# Designing a nanobody against a Bacillus DUF4183 protein

The target is a DUF4183 domain-containing protein from Bacillus, possibly a single domain of it.

Target sequence: MYISSTGQVGGLLNLSTLRIDLMNKTVETQVVNLLIFDTSVSPKATVFDETFNMPASSGTFRNFTPTIFPDQYEVVIRANTPNIVPFITGTAGVIGTLDANATFKSGDFFRWELPGAIVEL

Starting nanobody, numbered sequentially along the chain: EVQLVESGGGLVQPGGSLRLSCAASGFTVSDYSMSWVRQAPGKGLEWVSYIYAKDGRTNYADSVKGRFTISRDNSKNTLYLQMNSLRAEDTASYYCARPGVSSDGGPVWGQGTLVTVSS

Every structure and outcome here is a computed prediction, with no laboratory measurement behind it.

## Around CDR1 and CDR2

Trial 1. Does Tyr50→Asp, in the binder's CDR2, favour or disfavour binding?

Prediction: It does neither. Tyr50 has no stable contact with the target, while aspartate brings a negative charge near target Asp38. The binder loses hydrogen bonds from Ser33 and Ser35 but gains packing through Val37 and Pro99, which may compensate. The starting design remains the parent sequence, the best so far, on which the next trial builds.

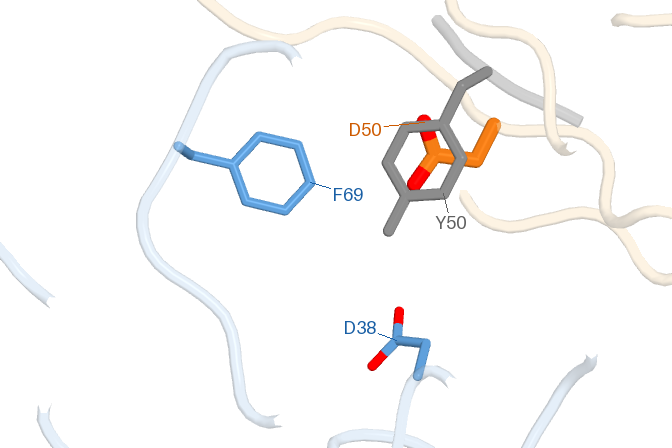
Tyr50→Asp near target Asp38 and Phe69, with the old side chain gray, the new one orange and target residues blue. The close-ups each come from a single predicted structure, whose polar contacts are dashed; the description keeps to bonds found in a majority of the models.

Trial 2. Is Ser35→Gly, in CDR1, likely to make the binder stickier?

Prediction: No, likely unchanged. Serine hydrogen-bonds to target Thr67, and glycine makes no lasting contact. That bond seems dispensable here, though new packing between binder Val37 and target Ile68 may mask its loss. Ser35 stays.

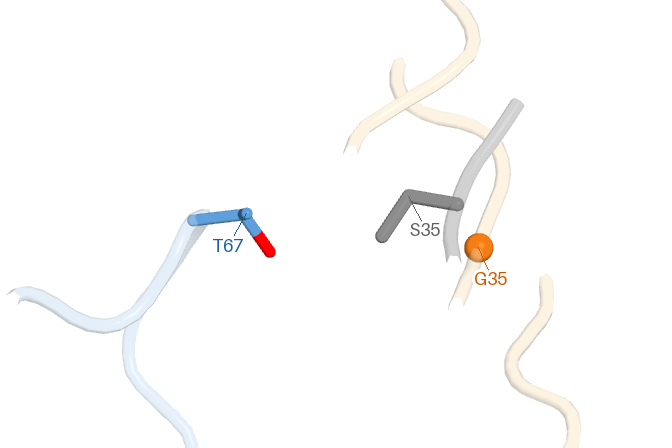
Ser35→Gly beside target Thr67.

Trial 3. Does Tyr52→Phe, in CDR2, compromise recognition of the target?

Prediction: Yes, severely. Tyrosine hydrogen-bonds to target Asp38 and rests against Asp38, Ala45 and Val47. Phenylalanine lacks only the hydroxyl, yet the variant cannot be placed reliably on the target. That hydrogen bond is probably an anchor, and Tyr52 stays.

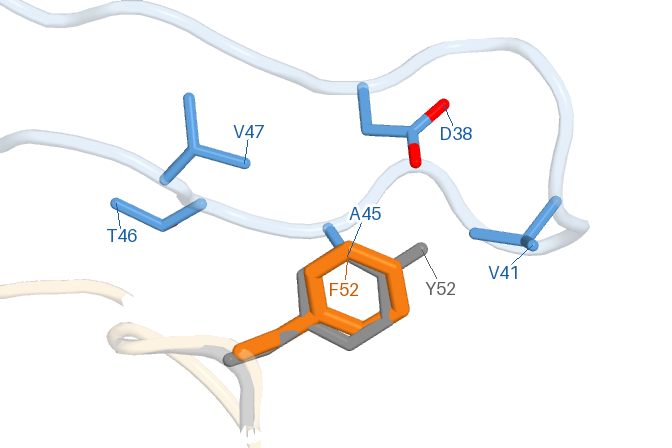
Tyr52→Phe, laid onto the parent's pose, among target Asp38, Val41, Ala45, Thr46 and Val47.

Trial 4. What's the verdict on Ala53→Ser, also in CDR2?

Prediction: Unfavourable, with weaker binding. Alanine nestles against target Thr46 and Val47 and forms a backbone hydrogen bond with Thr46. The serine variant's pose is too uncertain to read, but a hydroxyl may be unwelcome in this snug spot. Ala53 is kept.

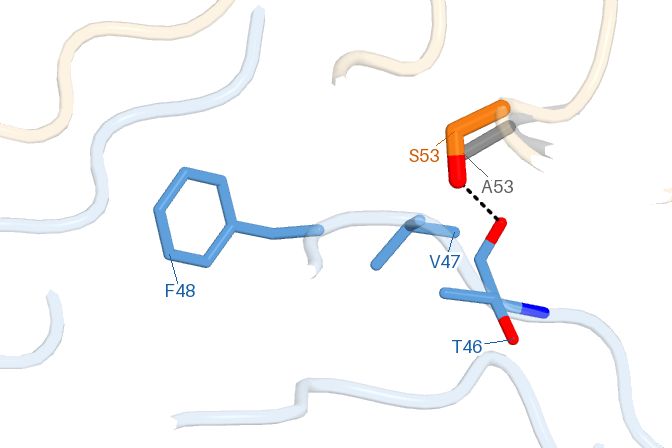
Ala53→Ser next to target Thr46, Val47 and Phe48.

## CDR3 and the Arg57 contact

Trial 5. Would the Val101→Ala variant, altered in CDR3, be preferred over the parent sequence?

Prediction: No, neither binds better. Valine touches target Phe48 and Phe64 and pairs its backbone with Asn63. Alanine gives up only Phe64. Meanwhile binder Tyr32 gains a hydrogen bond to target Glu50, and binder Asp31 nears the like-charged target Asp49. These effects may cancel, and the parent sequence stands.

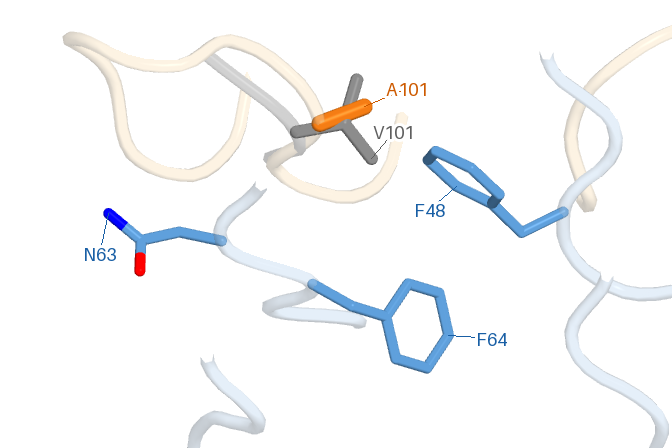
Val101→Ala with target Phe48, Asn63 and Phe64.

Trial 6. Would the binder bind better or worse after Ser102→Gly, in CDR3?

Prediction: Better. Serine only grazes target Asn63, whereas glycine makes a hydrogen bond to it through the backbone. Glycine can adopt backbone angles that other residues find difficult, which may help the loop settle. This variant becomes the parent sequence.

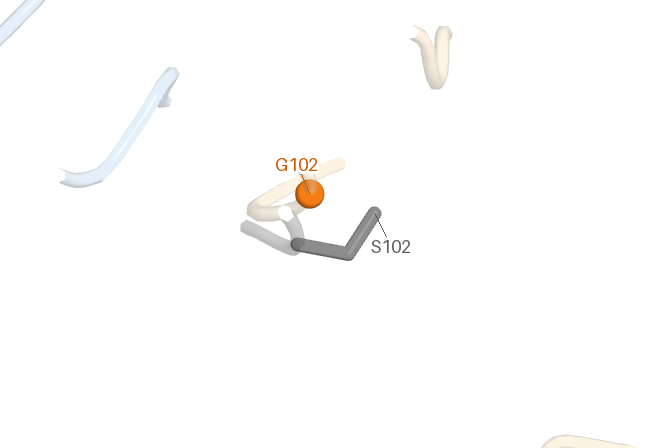
Ser102→Gly, with no target residue close enough to be drawn.

Trial 7. Does Pro99→Leu, in CDR3, favour or disfavour binding?

Prediction: It disfavours binding. Proline lies against target Phe64 and Pro66, and leucine keeps both while also reaching Val47. The contacts do not explain the decline. Perhaps the loop needs the stiffness of proline's ring. Pro99 stays.

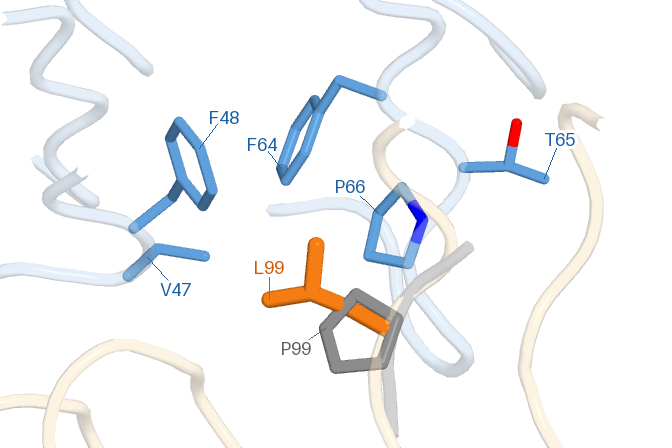
Pro99→Leu near target Val47, Phe48, Phe64 and Pro66.

Trial 8. Is Arg57→Thr, in CDR2, likely to make the binder stickier?

Prediction: No, likely far less sticky. Arginine hydrogen-bonds to the backbone of target Pro43 and Lys44 and leans on Pro43 and Ala45. With threonine, no convincing pose emerges. It is probably too short to reach that target loop, so Arg57 remains.

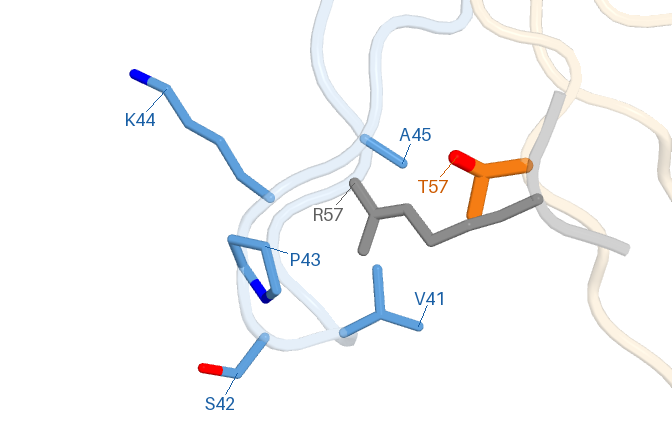
Arg57→Thr beside the target stretch from Val41 to Ala45.

Trial 9. Does Pro107→Ile, in CDR3, compromise recognition?

Prediction: No, recognition improves greatly. Both residues sit against target Thr65 and Thr67. Binder Ser35 adds packing on Thr67 and Val101 on target Phe64, while Trp109 leaves Thr67 and Gly102 loses its hydrogen bond. These shifts hardly explain so large a gain, but branched, nonpolar isoleucine may fit the threonines' methyl groups better. The parent sequence now carries Gly102 and Ile107.

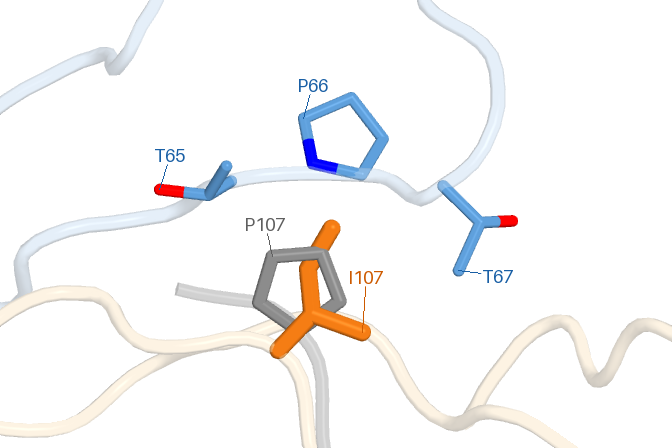
Pro107→Ile against target Thr65, Pro66 and Thr67.

## Small side chains along the target's strands

Trial 10. What's the verdict on Ala53→Leu?

Prediction: Unfavourable, as binding weakens. Leucine touches target Thr46 and Val47 but loses alanine's backbone bond to Thr46. CDR1 suffers too: Asp31 and Ser33 lose their backbone pairing with target Asp49 and Val47, and Tyr32 leaves target Phe48. Together with the serine result, this suggests a site that wants something both small and nonpolar. Ala53 stays.

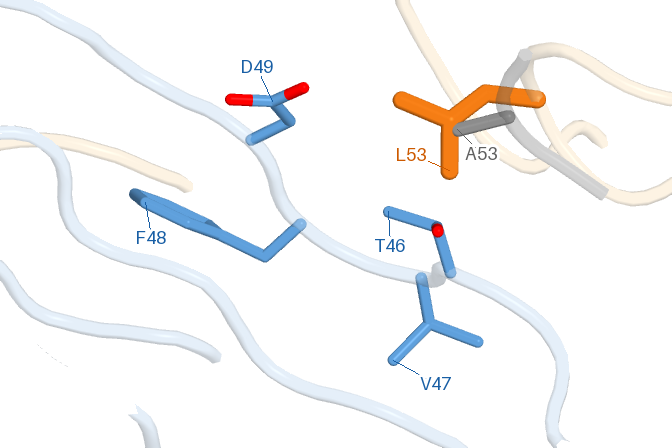
Ala53→Leu along target Thr46, Val47, Phe48 and Asp49.

Trial 11. Would the Ser103→Leu variant, altered in CDR3, be preferred over the parent sequence?

Prediction: No, the parent sequence binds far better and is retained. Leucine keeps serine's contact with target Phe61 and its backbone hydrogen bond to Asn63. However, backbone pairing with Asn63 moves from binder Val101 to Gly102, and Val101 now meets target Arg62. The extra bulk may push the loop out of its preferred alignment.

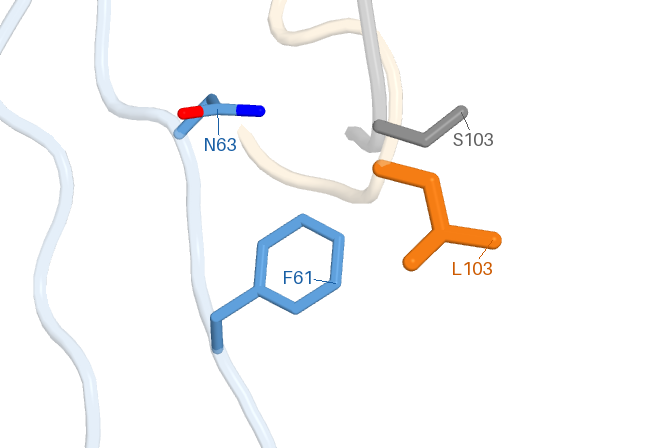
Ser103→Leu with target Phe61 and Asn63.

## The tyrosines of CDR1 and CDR2

Trial 12. Would the binder bind better or worse after Tyr50→Thr?

Prediction: Worse, apparently. Tyrosine just brushes target Ile68, and threonine holds no contact. Binder Ser35 lets go of target Thr67, and Tyr52 of target Val47. Aspartate caused similar losses at no predicted cost in an earlier parent sequence, so the reason is unclear. Tyr50 is kept.

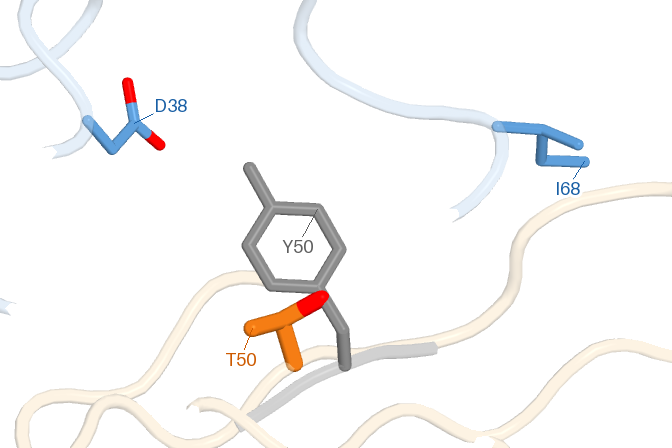
Tyr50→Thr near target Asp38 and Ile68.

Trial 13. Does Tyr32→Asn, in CDR1, favour or disfavour binding?

Prediction: It strongly disfavours binding. Tyrosine packs against target Phe48, whereas asparagine only skims Val47 and Phe48. A short polar amide is probably a poor substitute for one aromatic ring meeting another. Tyr32 stays.

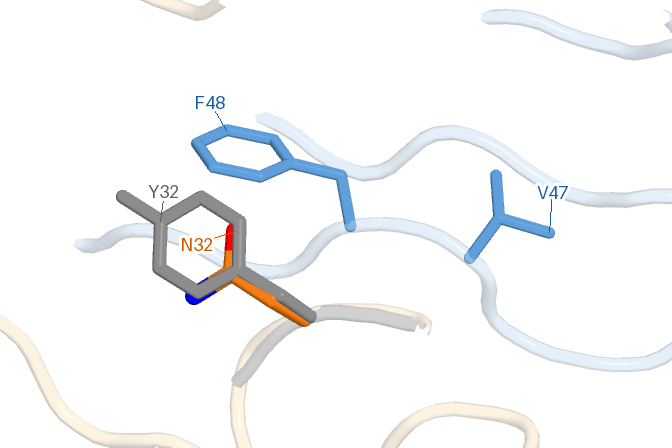
Tyr32→Asn beside target Val47 and Phe48.

Trial 14. Is Tyr52→Phe likely to make the binder stickier now that Gly102 and Ile107 are present?

Prediction: No, likely much less sticky. This time the pose is readable: phenylalanine contacts target Asp38, Val41, Ala45 and Val47, but cannot hydrogen-bond to Asp38. Packing by binder Ser35 and Pro99 also slips. The ring alone seems insufficient, perhaps because it covers a carboxylate without offering it a partner. Tyr52 remains.

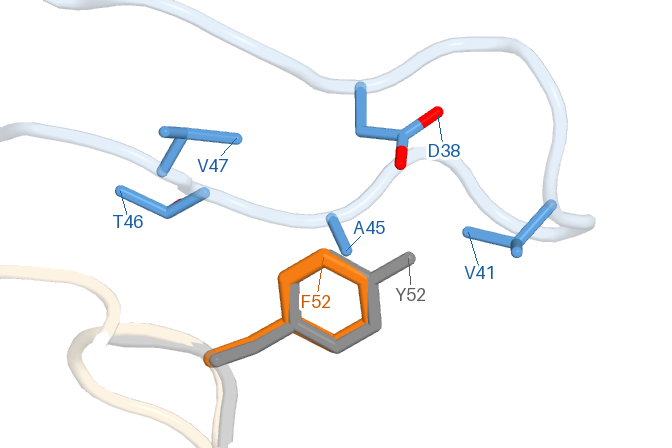
Tyr52→Phe among target Asp38, Val41, Ala45, Thr46 and Val47.

Trial 15. Does Tyr50→Phe compromise recognition?

Prediction: No, recognition is unaffected. Either ring makes only glancing contact with target Ile68, and nothing else shifts. This hydroxyl has no target partner, which probably explains why it is expendable while that of Tyr52 is not. The parent sequence is unchanged.

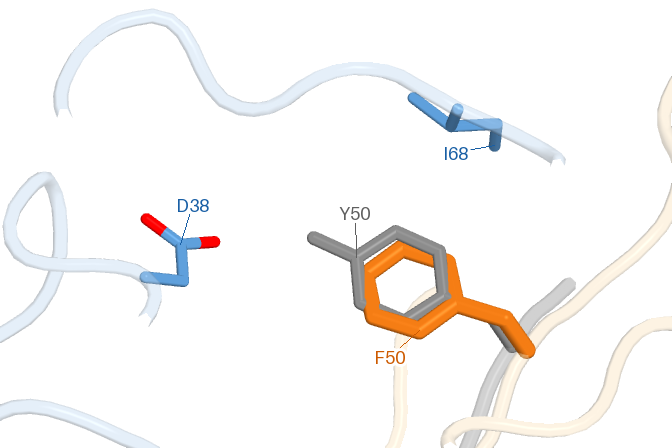
Tyr50→Phe near target Asp38 and Ile68.

## CDR3's polar and nonpolar contacts

Trial 16. What's the verdict on Val101→Ser?

Prediction: Favourable, with improved binding. Serine keeps valine's contact with target Phe48 and its backbone pairing with Asn63, gives up Phe64, and hydrogen-bonds to target Glu50. Binder Tyr32 also engages Glu50, while Asp31 approaches target Asp49. Alanine produced similar shifts without a gain, albeit in an earlier parent sequence, so serine's own hydrogen bond is the likely difference. Ser101 joins the parent sequence.

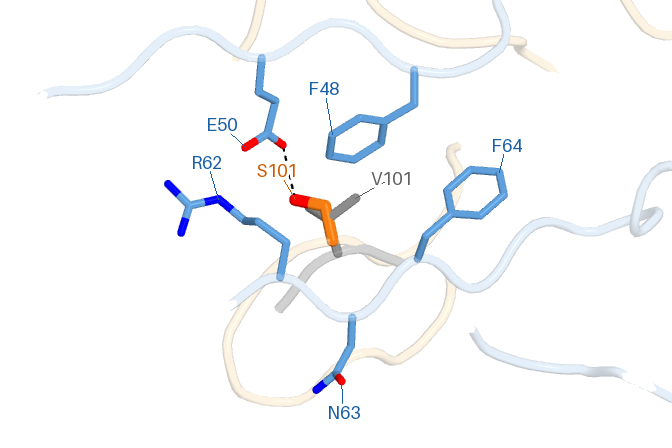
Val101→Ser with target Phe48, Glu50, Asn63 and Phe64.

Trial 17. Would the Ile107→Glu variant be preferred over the parent sequence?

Prediction: No, the parent sequence binds much better. Isoleucine covers target Thr65, Pro66 and Thr67, while glutamate finds no lasting contact. Binder Ser35 also loses its hydrogen bond to Thr67, and Arg57 its packing against target Pro43. A charged side chain seems ill suited to this uncharged patch, and Ile107 stays.

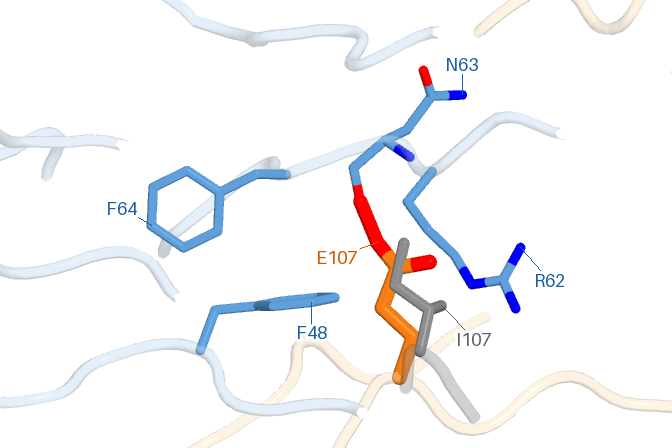
Ile107→Glu, with the old binder laid onto the new pose, shown with target Phe48, Arg62, Asn63 and Phe64.

## What this target wants

The best design combines Val101→Ser, Ser102→Gly and Pro107→Ile. It is predicted to bind far better than the starting nanobody, with a confidently modelled interface.

Final sequence: EVQLVESGGGLVQPGGSLRLSCAASGFTVSDYSMSWVRQAPGKGLEWVSYIYAKDGRTNYADSVKGRFTISRDNSKNTLYLQMNSLRAEDTASYYCARPGSGSDGGIVWGQGTLVTVSS

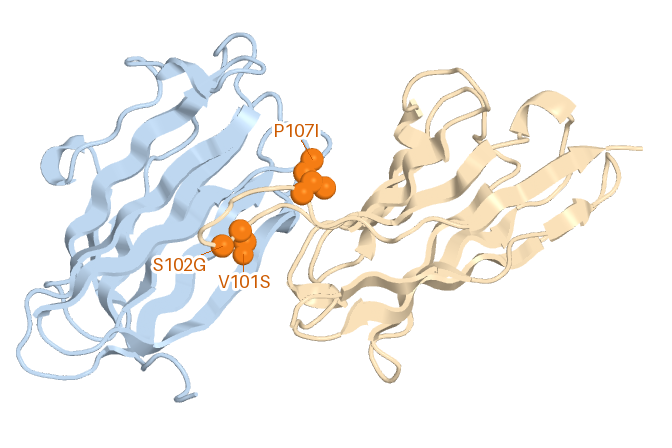
The final complex, with the target pale blue, the binder pale orange and side chains that differ from the start as orange spheres.

The predictions favour a binder that pairs its backbone with two stretches of the target. Binder Asp31, Ser33 and Ala53 run along the target from Thr46 to Asp49, while binder Gly100 and Ser101 meet target Thr65 and Asn63.

In CDR1 and CDR2, they favour the aromatic Tyr32 against target Phe48, Tyr52 with its hydroxyl on target Asp38, a small nonpolar Ala53, and the long reach of Arg57 to the backbone of target Pro43 and Lys44. Binder Lys54 adds a salt bridge to target Asp49, though its importance is untested. Positions 35 and 50 are more forgiving, apart from threonine at 50.

In CDR3, they favour proline at 99, a small hydrogen-bond donor at 101 for target Glu50, glycine at 102, a compact serine at 103, and a branched nonpolar residue at 107 over target Thr65, Pro66 and Thr67. They argue against leucine at 53, 99 or 103, a hydroxyl at 53, short polar residues at 32 or 57, a negative charge at 107, and removing the hydroxyl of Tyr52.